# Minibinder design against ferredoxin

The target is ferredoxin: MNVNHFLQTHPQNLTNIEGLTACIKSCYACSEACTLCADACLAEEEVARLRRCIRTCLDCAAICEVTGQVVARQTEVNPKLLRAQLEACATACNICAMECESHAEHHEHCQLCAKSCRACEKACQELLTTL

The starting binder is: QTLLEIADELLDILDYIGRKMYEMDDEDRKLRKRAVSLAEDVFYALKKGDYSNYEEYAKKIEEAAELVKELEKRLEEYLRRQASSSSQ

Folding the sequences together gives this model.
Amino acid sequence: MNVNHFLQTHPQNLTNIEGLTACIKSCYACSEACTLCADACLAEEEVARLRRCIRTCLDCAAICEVTGQVVARQTEVNPKLLRAQLEACATACNICAMECESHAEHHEHCQLCAKSCRACEKACQELLTTL
Amino acid sequence: QTLLEIADELLDILDYIGRKMYEMDDEDRKLRKRAVSLAEDVFYALKKGDYSNYEEYAKKIEEAAELVKELEKRLEEYLRRQASSSSQ
Repeated sequence: MNVNHFLQTHPQNLTNIEGLTACIKSCYACSEACTLCADACLAEEEVARLRRCIRTCLDCAAICEVTGQVVARQTEVNPKLLRAQLEACATACNICAMECESHAEHHEHCQLCAKSCRACEKACQELLTTL
Repeated sequence: QTLLEIADELLDILDYIGRKMYEMDDEDRKLRKRAVSLAEDVFYALKKGDYSNYEEYAKKIEEAAELVKELEKRLEEYLRRQASSSSQ
């Protein structure tokens, strides 16, 4: 799906299409990565030590999915709501990235998830600067 | 006590510290990350039956143990500060 193209066709002549595209794509990608990582963590023999990582990934997956949806809704945007959601998403991504990075050397799925979380955190923060 | 058992024990302690110090500062986080990395290297290698670098593993565990001792002191201080803050 070409998010950039959809935004270009929006009837309200959107600005900052690059920032919106990056944020929307990063949020959905991060939601997918966190979902996959949480399940992979459940399959590890030493799962008890991954308890916080699993919980953090589940939180981040849910928040990123909703954030992607909210950012995609450019009709009648409420700036207070959008700012609050982006801040929550950036926070969730930061927490998840830090937790996943602590497990990344011996759990490749955590390494992949951390990278997705850092990318989404950055995209949310950059979009926030334009609001 | 074997190096595997020591590594396993250190990782349990590090997991406990991470759960109790919910608001870890950057220095605490770096120290814990280092300790986990060292102990995990030994733990997973020995779990797979790789004893080829036993002296190196012993050195990693020694460093990890020292970091855990430092982190336990930091945890005690953190919990003491939490108790003081909640009483105000």

Nothing here was tested at the bench, and all structures and effects on binding are computed predictions.

## The binder helices and the target's 98–102 stretch

Round 1 applies Arg19→Trp/Arg29→Gln/Lys33→Ile to the starting binder, and predicted affinity increases sharply. On helix 1, Arg19 sat near the like-charged target Arg51; Trp19 removes that charge and packs against target Arg52 and Arg55. On helix 2, Gln29 still rests on target Met98 but adds hydrogen bonds to its backbone and to Glu101. Ile33 packs on target Glu101, where lysine had no steady contact. Any of these could contribute, and together they become the template.

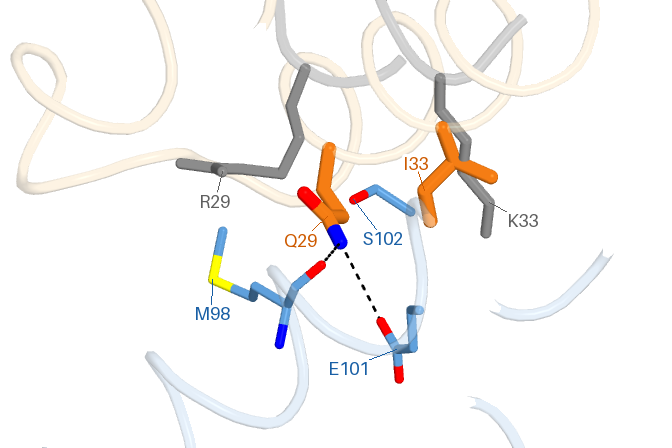
Arg29→Gln/Lys33→Ile beside target Met98, Glu101 and Ser102, with old side chains gray, new ones orange and target residues blue. Dashes in these pictures mark polar contacts in a single prediction; the text counts only contacts that most of the models share.

With Val36→Ile/Phe43→Leu in round 2, predicted affinity decreases, so the template stands. Both replacements lie on helix 2. Ile36 meets target Ser102 as valine did, but Leu43 only grazes target Glu46 and Arg49, against which the phenyl ring packed. Losing that broad surface is a plausible cost.

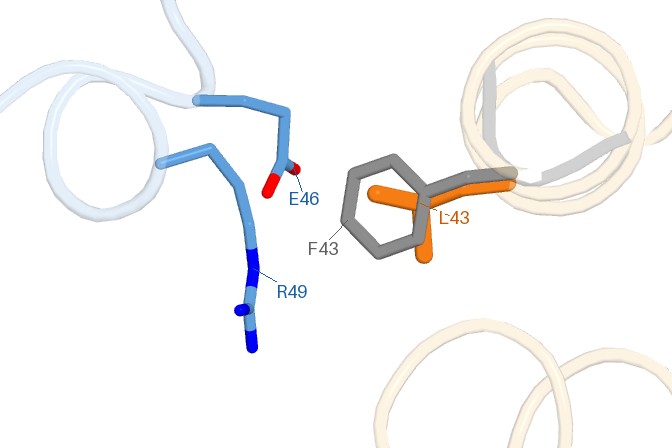
Phe43→Leu beside target Glu46 and Arg49.

Round 3 tries Ile33→Asn/Phe43→Trp, which decreases predicted affinity and is set aside. Asn33 touches target Ser102 instead of Glu101, while Trp43 retains target Glu46 but loses Arg49. A larger ring evidently need not cover more of the target.

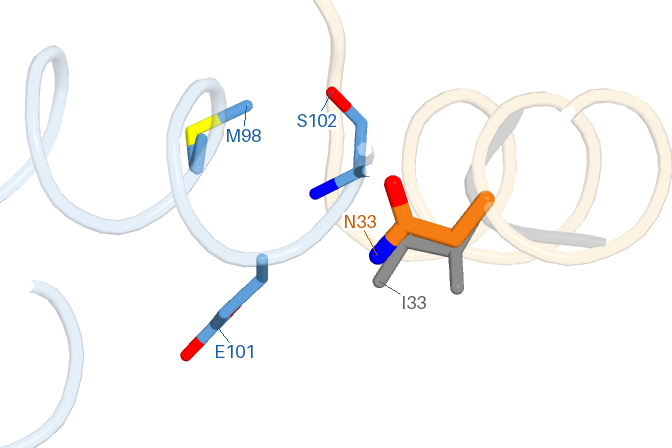
Ile33→Asn near target Met98, Glu101 and Ser102.

Leu11→Lys/Ile33→Val, in round 4, decreases predicted affinity and is dropped. Lys11 on helix 1 still packs on target Arg49, but brings a positive charge to it, and binder Asp15 loses its salt bridge to that arginine. The shorter Val33 trades target Glu101 for Ser102, and binder Gln29 loses its hydrogen bond to Glu101.

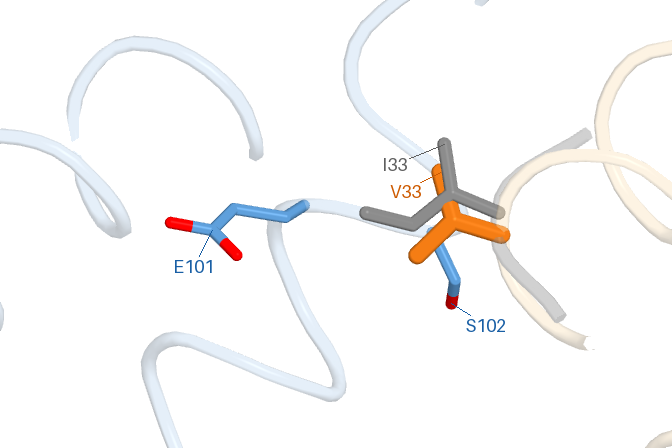
Ile33→Val near target Glu101 and Ser102.

Round 5 brings Ile33→Leu/Asp41→Tyr, and predicted affinity decreases, leaving the template unchanged. Leu33 reaches target Glu101 and Ser102, although the bond from binder Gln29 to Glu101 disappears. Further along helix 2, Tyr41 hardly meets target His106, to which aspartate hydrogen-bonded. That bond may be worth more than relieving the repulsion between Asp41 and target Glu105.

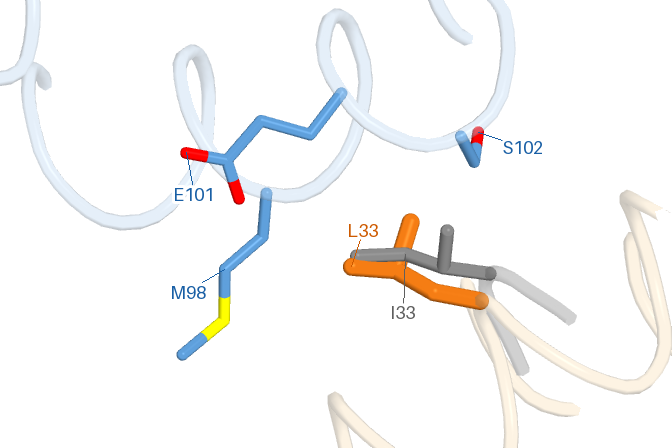
Ile33→Leu near target Met98, Glu101 and Ser102.

## Charged contacts around target Glu46, Arg49 and Glu99

For Arg32→Ala/Lys47→Asp in round 6, predicted affinity decreases steeply, and the pair is rejected. In the template, these helix 2 residues form salt bridges, Arg32 with target Glu99 and Lys47 with target Glu46. Alanine cannot pair with an acid and aspartate would repel one, but the variant has no reliable modelled pose in which to check this.

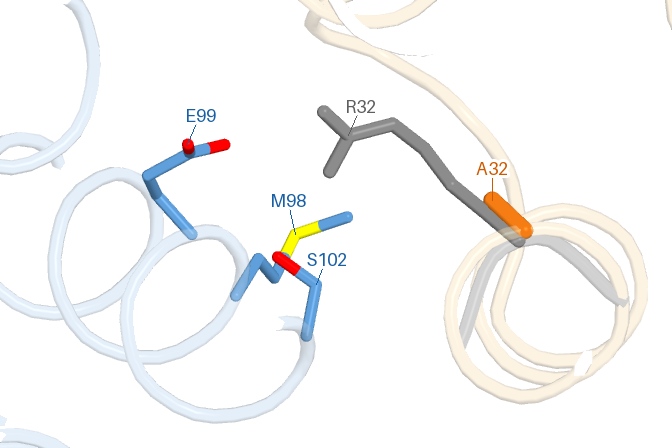
Arg32→Ala, laid onto the template's pose, near target Met98, Glu99 and Ser102.

Round 7 tests Gln29→Trp/Arg32→Asn, giving a large decrease in predicted affinity, and the template is retained. Trp29 packs on target Met98 without glutamine's hydrogen bonds. Asn32 hydrogen-bonds to target Arg52, which Arg32 faced with like charge, but gives up the salt bridge to Glu99. The original polar contacts appear more valuable than the new one.

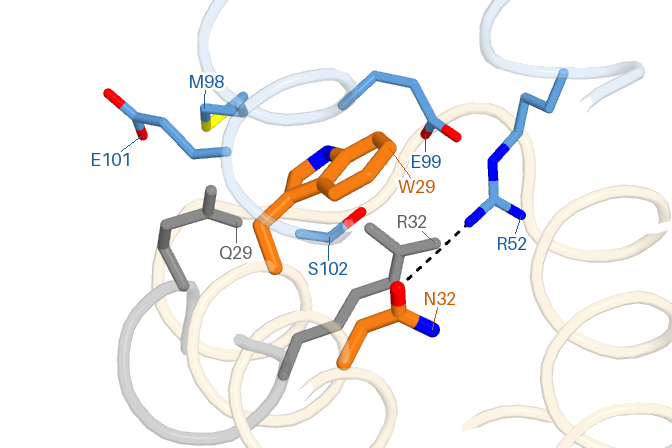
Gln29→Trp/Arg32→Asn among target Arg52, Met98, Glu99, Glu101 and Ser102.

In round 8, Leu11→Arg/Gly18→Leu/Arg32→Gly decreases predicted affinity and is not kept. Arg11 gains a salt bridge with target Glu46 but sits against the positive Arg49. Leu18, on helix 1, lacks the backbone hydrogen bond that glycine made to target Arg52, suggesting little room for bulk. Gly32 has no lasting target contact and, being flexible, may also loosen its helix.

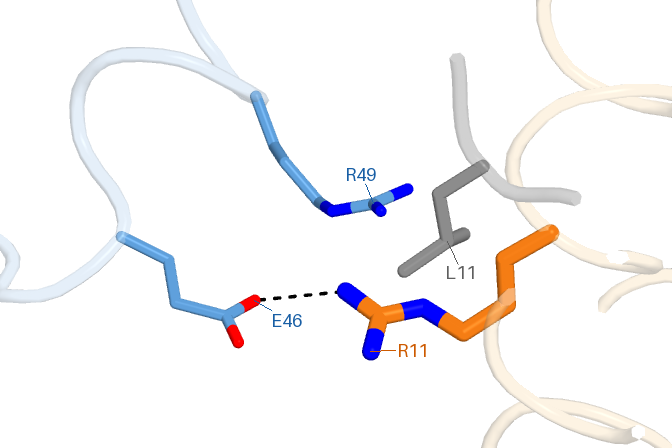
Leu11→Arg beside target Glu46 and Arg49.

Round 9 introduces Asp15→Glu/Tyr22→His, and predicted affinity increases. On helix 1, Asp15 paired with target Arg49 but lay near the negative Glu99. Glutamate, longer by a methylene, bridges to both target Arg49 and Arg51 and escapes that repulsion. Neither residue at loop position 22 holds a steady target contact, so Glu15 is the likelier cause, though it is not tested alone. Both replacements enter the template.

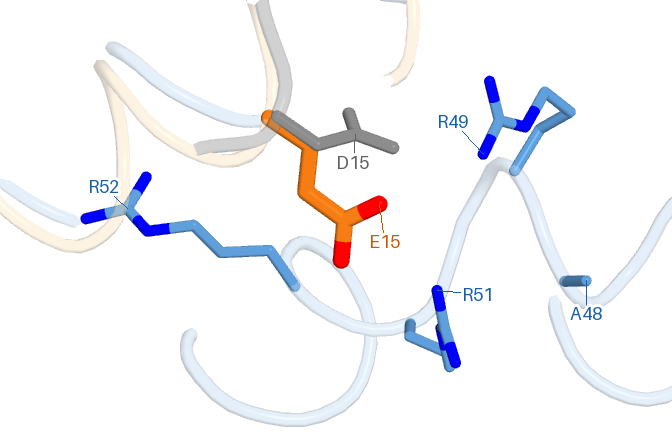
Asp15→Glu near target Ala48, Arg49, Arg51 and Arg52.

## The target's histidines and the neighbouring Glu46

Predicted affinity decreases greatly with round 10's Asp8→Ser/Asp41→Phe/Phe43→Trp, which is discarded. Ser8 on helix 1 hydrogen-bonds to target Arg49 but cannot form aspartate's salt bridge. Phe41 loses the hydrogen bonds to target His106, and Trp43 again misses Arg49. Salt bridges from binder Glu15 to target Arg49 and from binder Lys47 to target Glu46 also vanish, so the cost is probably spread across the interface.

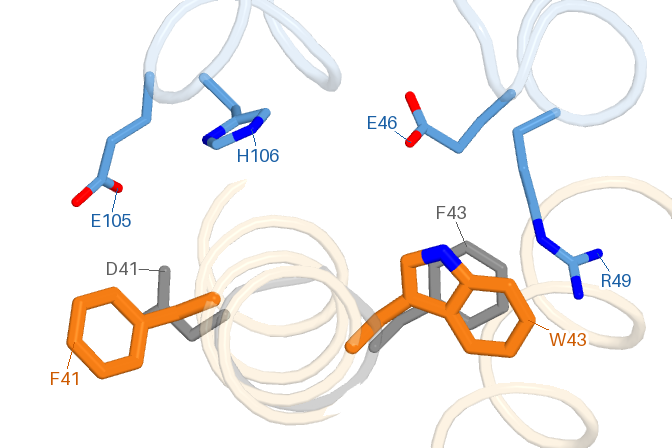
Phe43→Trp/Asp41→Phe near target Glu46, Arg49, Glu105 and His106.

Round 11 combines Leu11→Lys/Tyr44→Phe; predicted affinity decreases sharply and the template stays. Phe44 on helix 2 still packs on target His106 and His107, but loses Glu46 and, lacking a hydroxyl, the hydrogen bond to His107. Lys11 remains against target Arg49, and as in round 4, binder position 15 loses its salt bridge there.

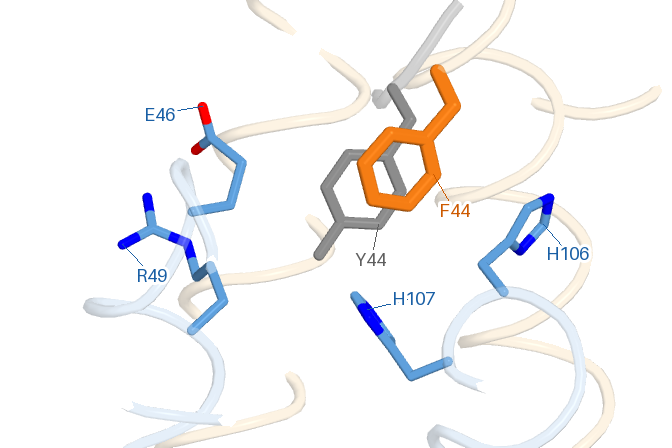
Tyr44→Phe among target Glu46, Arg49, His106 and His107.

After Gly18→Ala/Glu40→Lys in round 12, predicted affinity is essentially unchanged, and neither is adopted. Ala18 preserves the backbone bond to target Arg52. Despite reversing the charge, Lys40 on helix 2 keeps its contacts with target His103 and His106 and adds a hydrogen bond to His107. Meanwhile, binder Glu15 loses target Arg51, and binder Trp19 loses target Arg52 and Arg55, so gains and losses may cancel.

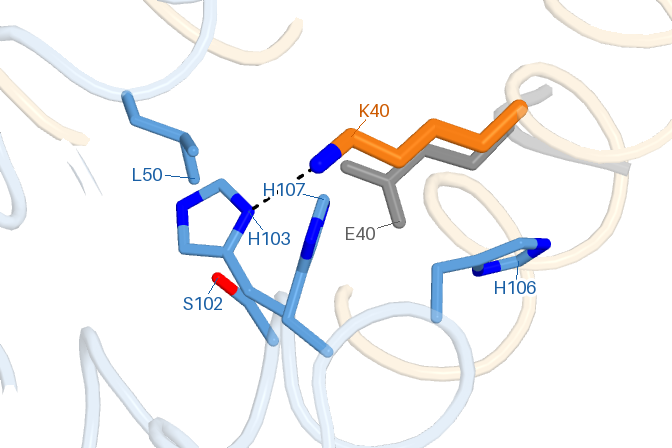
Glu40→Lys near target Leu50, Ser102, His103, His106 and His107.

## Target Met98 and the arginine patch

Round 13 makes Leu11→Tyr/Gln29→Phe, and a large decrease in predicted affinity leaves the template in place. Phenylalanine cannot reproduce glutamine's hydrogen bonds to target Met98 and Glu101, and tyrosine adds bulk where leucine packed on target Arg49. No dependable pose emerges, so these explanations remain conjecture.

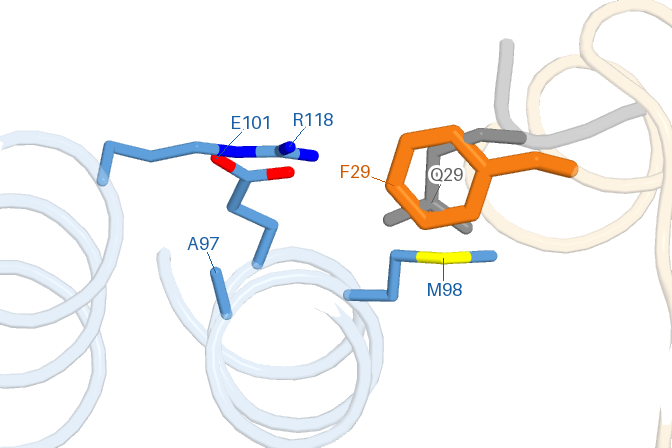
Gln29→Phe near target Ala97, Met98, Glu101 and Arg118.

With Glu15→Asp/Val36→Leu/Tyr44→Phe in round 14, predicted affinity decreases steeply, and the set is rejected. Asp15 merely packs on target Arg49, without glutamate's salt bridges. Leu36 still meets target Ser102, while Phe44 keeps target Glu46 and His106 but loses His107 altogether. Both variants lacking the tyrosine hydroxyl fare much worse, although neither isolates it.

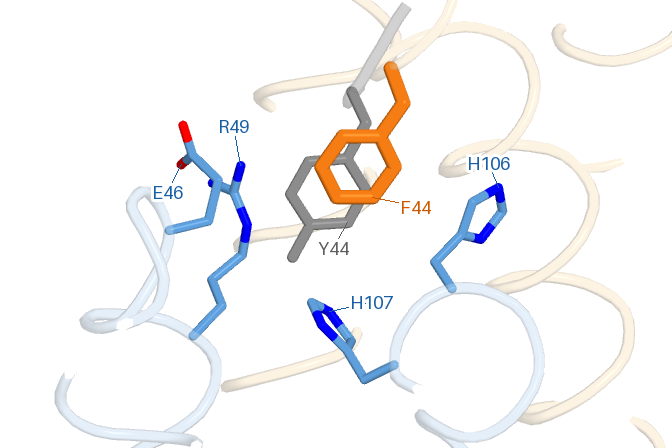
Tyr44→Phe beside target Glu46, Arg49, His106 and His107.

Asp8→Asn/Gly18→Ala increases predicted affinity in round 15 and becomes the template. Asn8 gives up the salt bridge to target Arg49 but keeps the backbone hydrogen bond. Ala18 retains its backbone bond to target Arg52 and now packs on it too, while binder Arg32 gains a hydrogen bond to target Ser102. The methyl may fill a small gap and steady helix 1, but it brought no net gain alongside Lys40, so the credit stays with the pair.

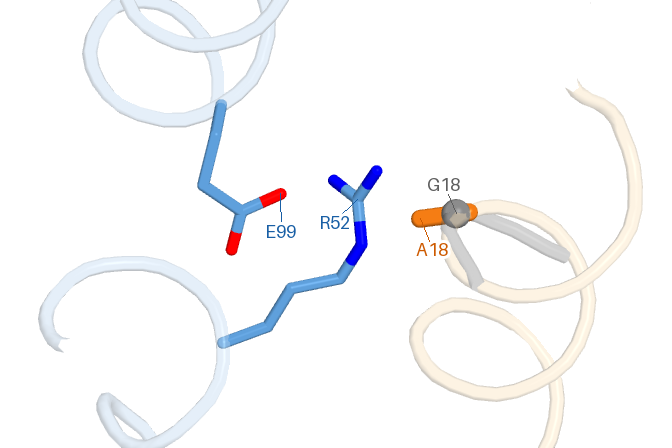
Gly18→Ala near target Arg52 and Glu99.

Round 16 tries Glu15→Leu/Arg32→His/Lys47→Tyr, which greatly decreases predicted affinity and is not carried forward. The replaced residues formed salt bridges: Glu15 with target Arg49 and Arg51, Arg32 with target Glu99, and Lys47 with target Glu46. Losing those charges is a likely cause, though the variant's pose is too uncertain to read.

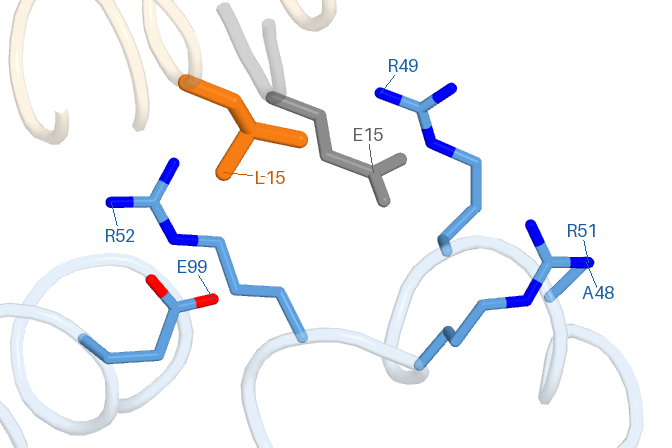
Glu15→Leu near target Ala48, Arg49, Arg51, Arg52 and Glu99.

## The complex and what ferredoxin favors

The best design comes from round 15 and carries Asp8→Asn/Asp15→Glu/Gly18→Ala/Arg19→Trp/Tyr22→His/Arg29→Gln/Lys33→Ile. Its interface is confidently modelled, and its predicted affinity is far above that of the starting binder.

Its sequence is: QTLLEIANELLDILEYIAWKMHEMDDEDQKLRIRAVSLAEDVFYALKKGDYSNYEEYAKKIEEAAELVKELEKRLEEYLRRQASSSSQ

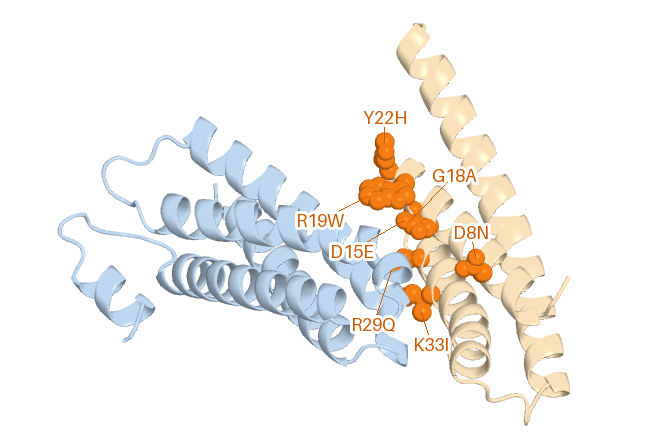
The whole final complex, with the target pale blue, the binder pale orange and side chains that differ from the start as orange spheres.

Because replacements always came in groups, the preferences at individual positions are inferences. On helix 1, the predictions favor complementing the target's arginines: binder Asp12 pairs with target Arg49, and the long acid Glu15 spans Arg49 and Arg51. They also favor leucine at binder position 11, a small residue at 18 and tryptophan at 19 for packing. Position 8 appears not to need a charge.

On helix 2, the predictions favor binder Gln29 for hydrogen bonds to target Met98 and Glu101, with Ile33 and Val36 packing nearby. Positive charges at binder positions 32 and 47 suit target Glu99 and Glu46. Binder Phe43 covers target Glu46 and Arg49, while Asp41 and Tyr44 hydrogen-bond to target His106 and His107, respectively. Binder position 40 seems to accept a long polar side chain of either charge.

The predictions argue against positive charge at binder position 11, bulk at 18, aromatic rings at 29 or 41, removing the hydroxyl at 44, and stripping the charges from 15, 32 or 47. Even close substitutes at 33, 36 and 43 appear only in variants with lower predicted affinity, suggesting that shape matters there as well as hydrophobicity.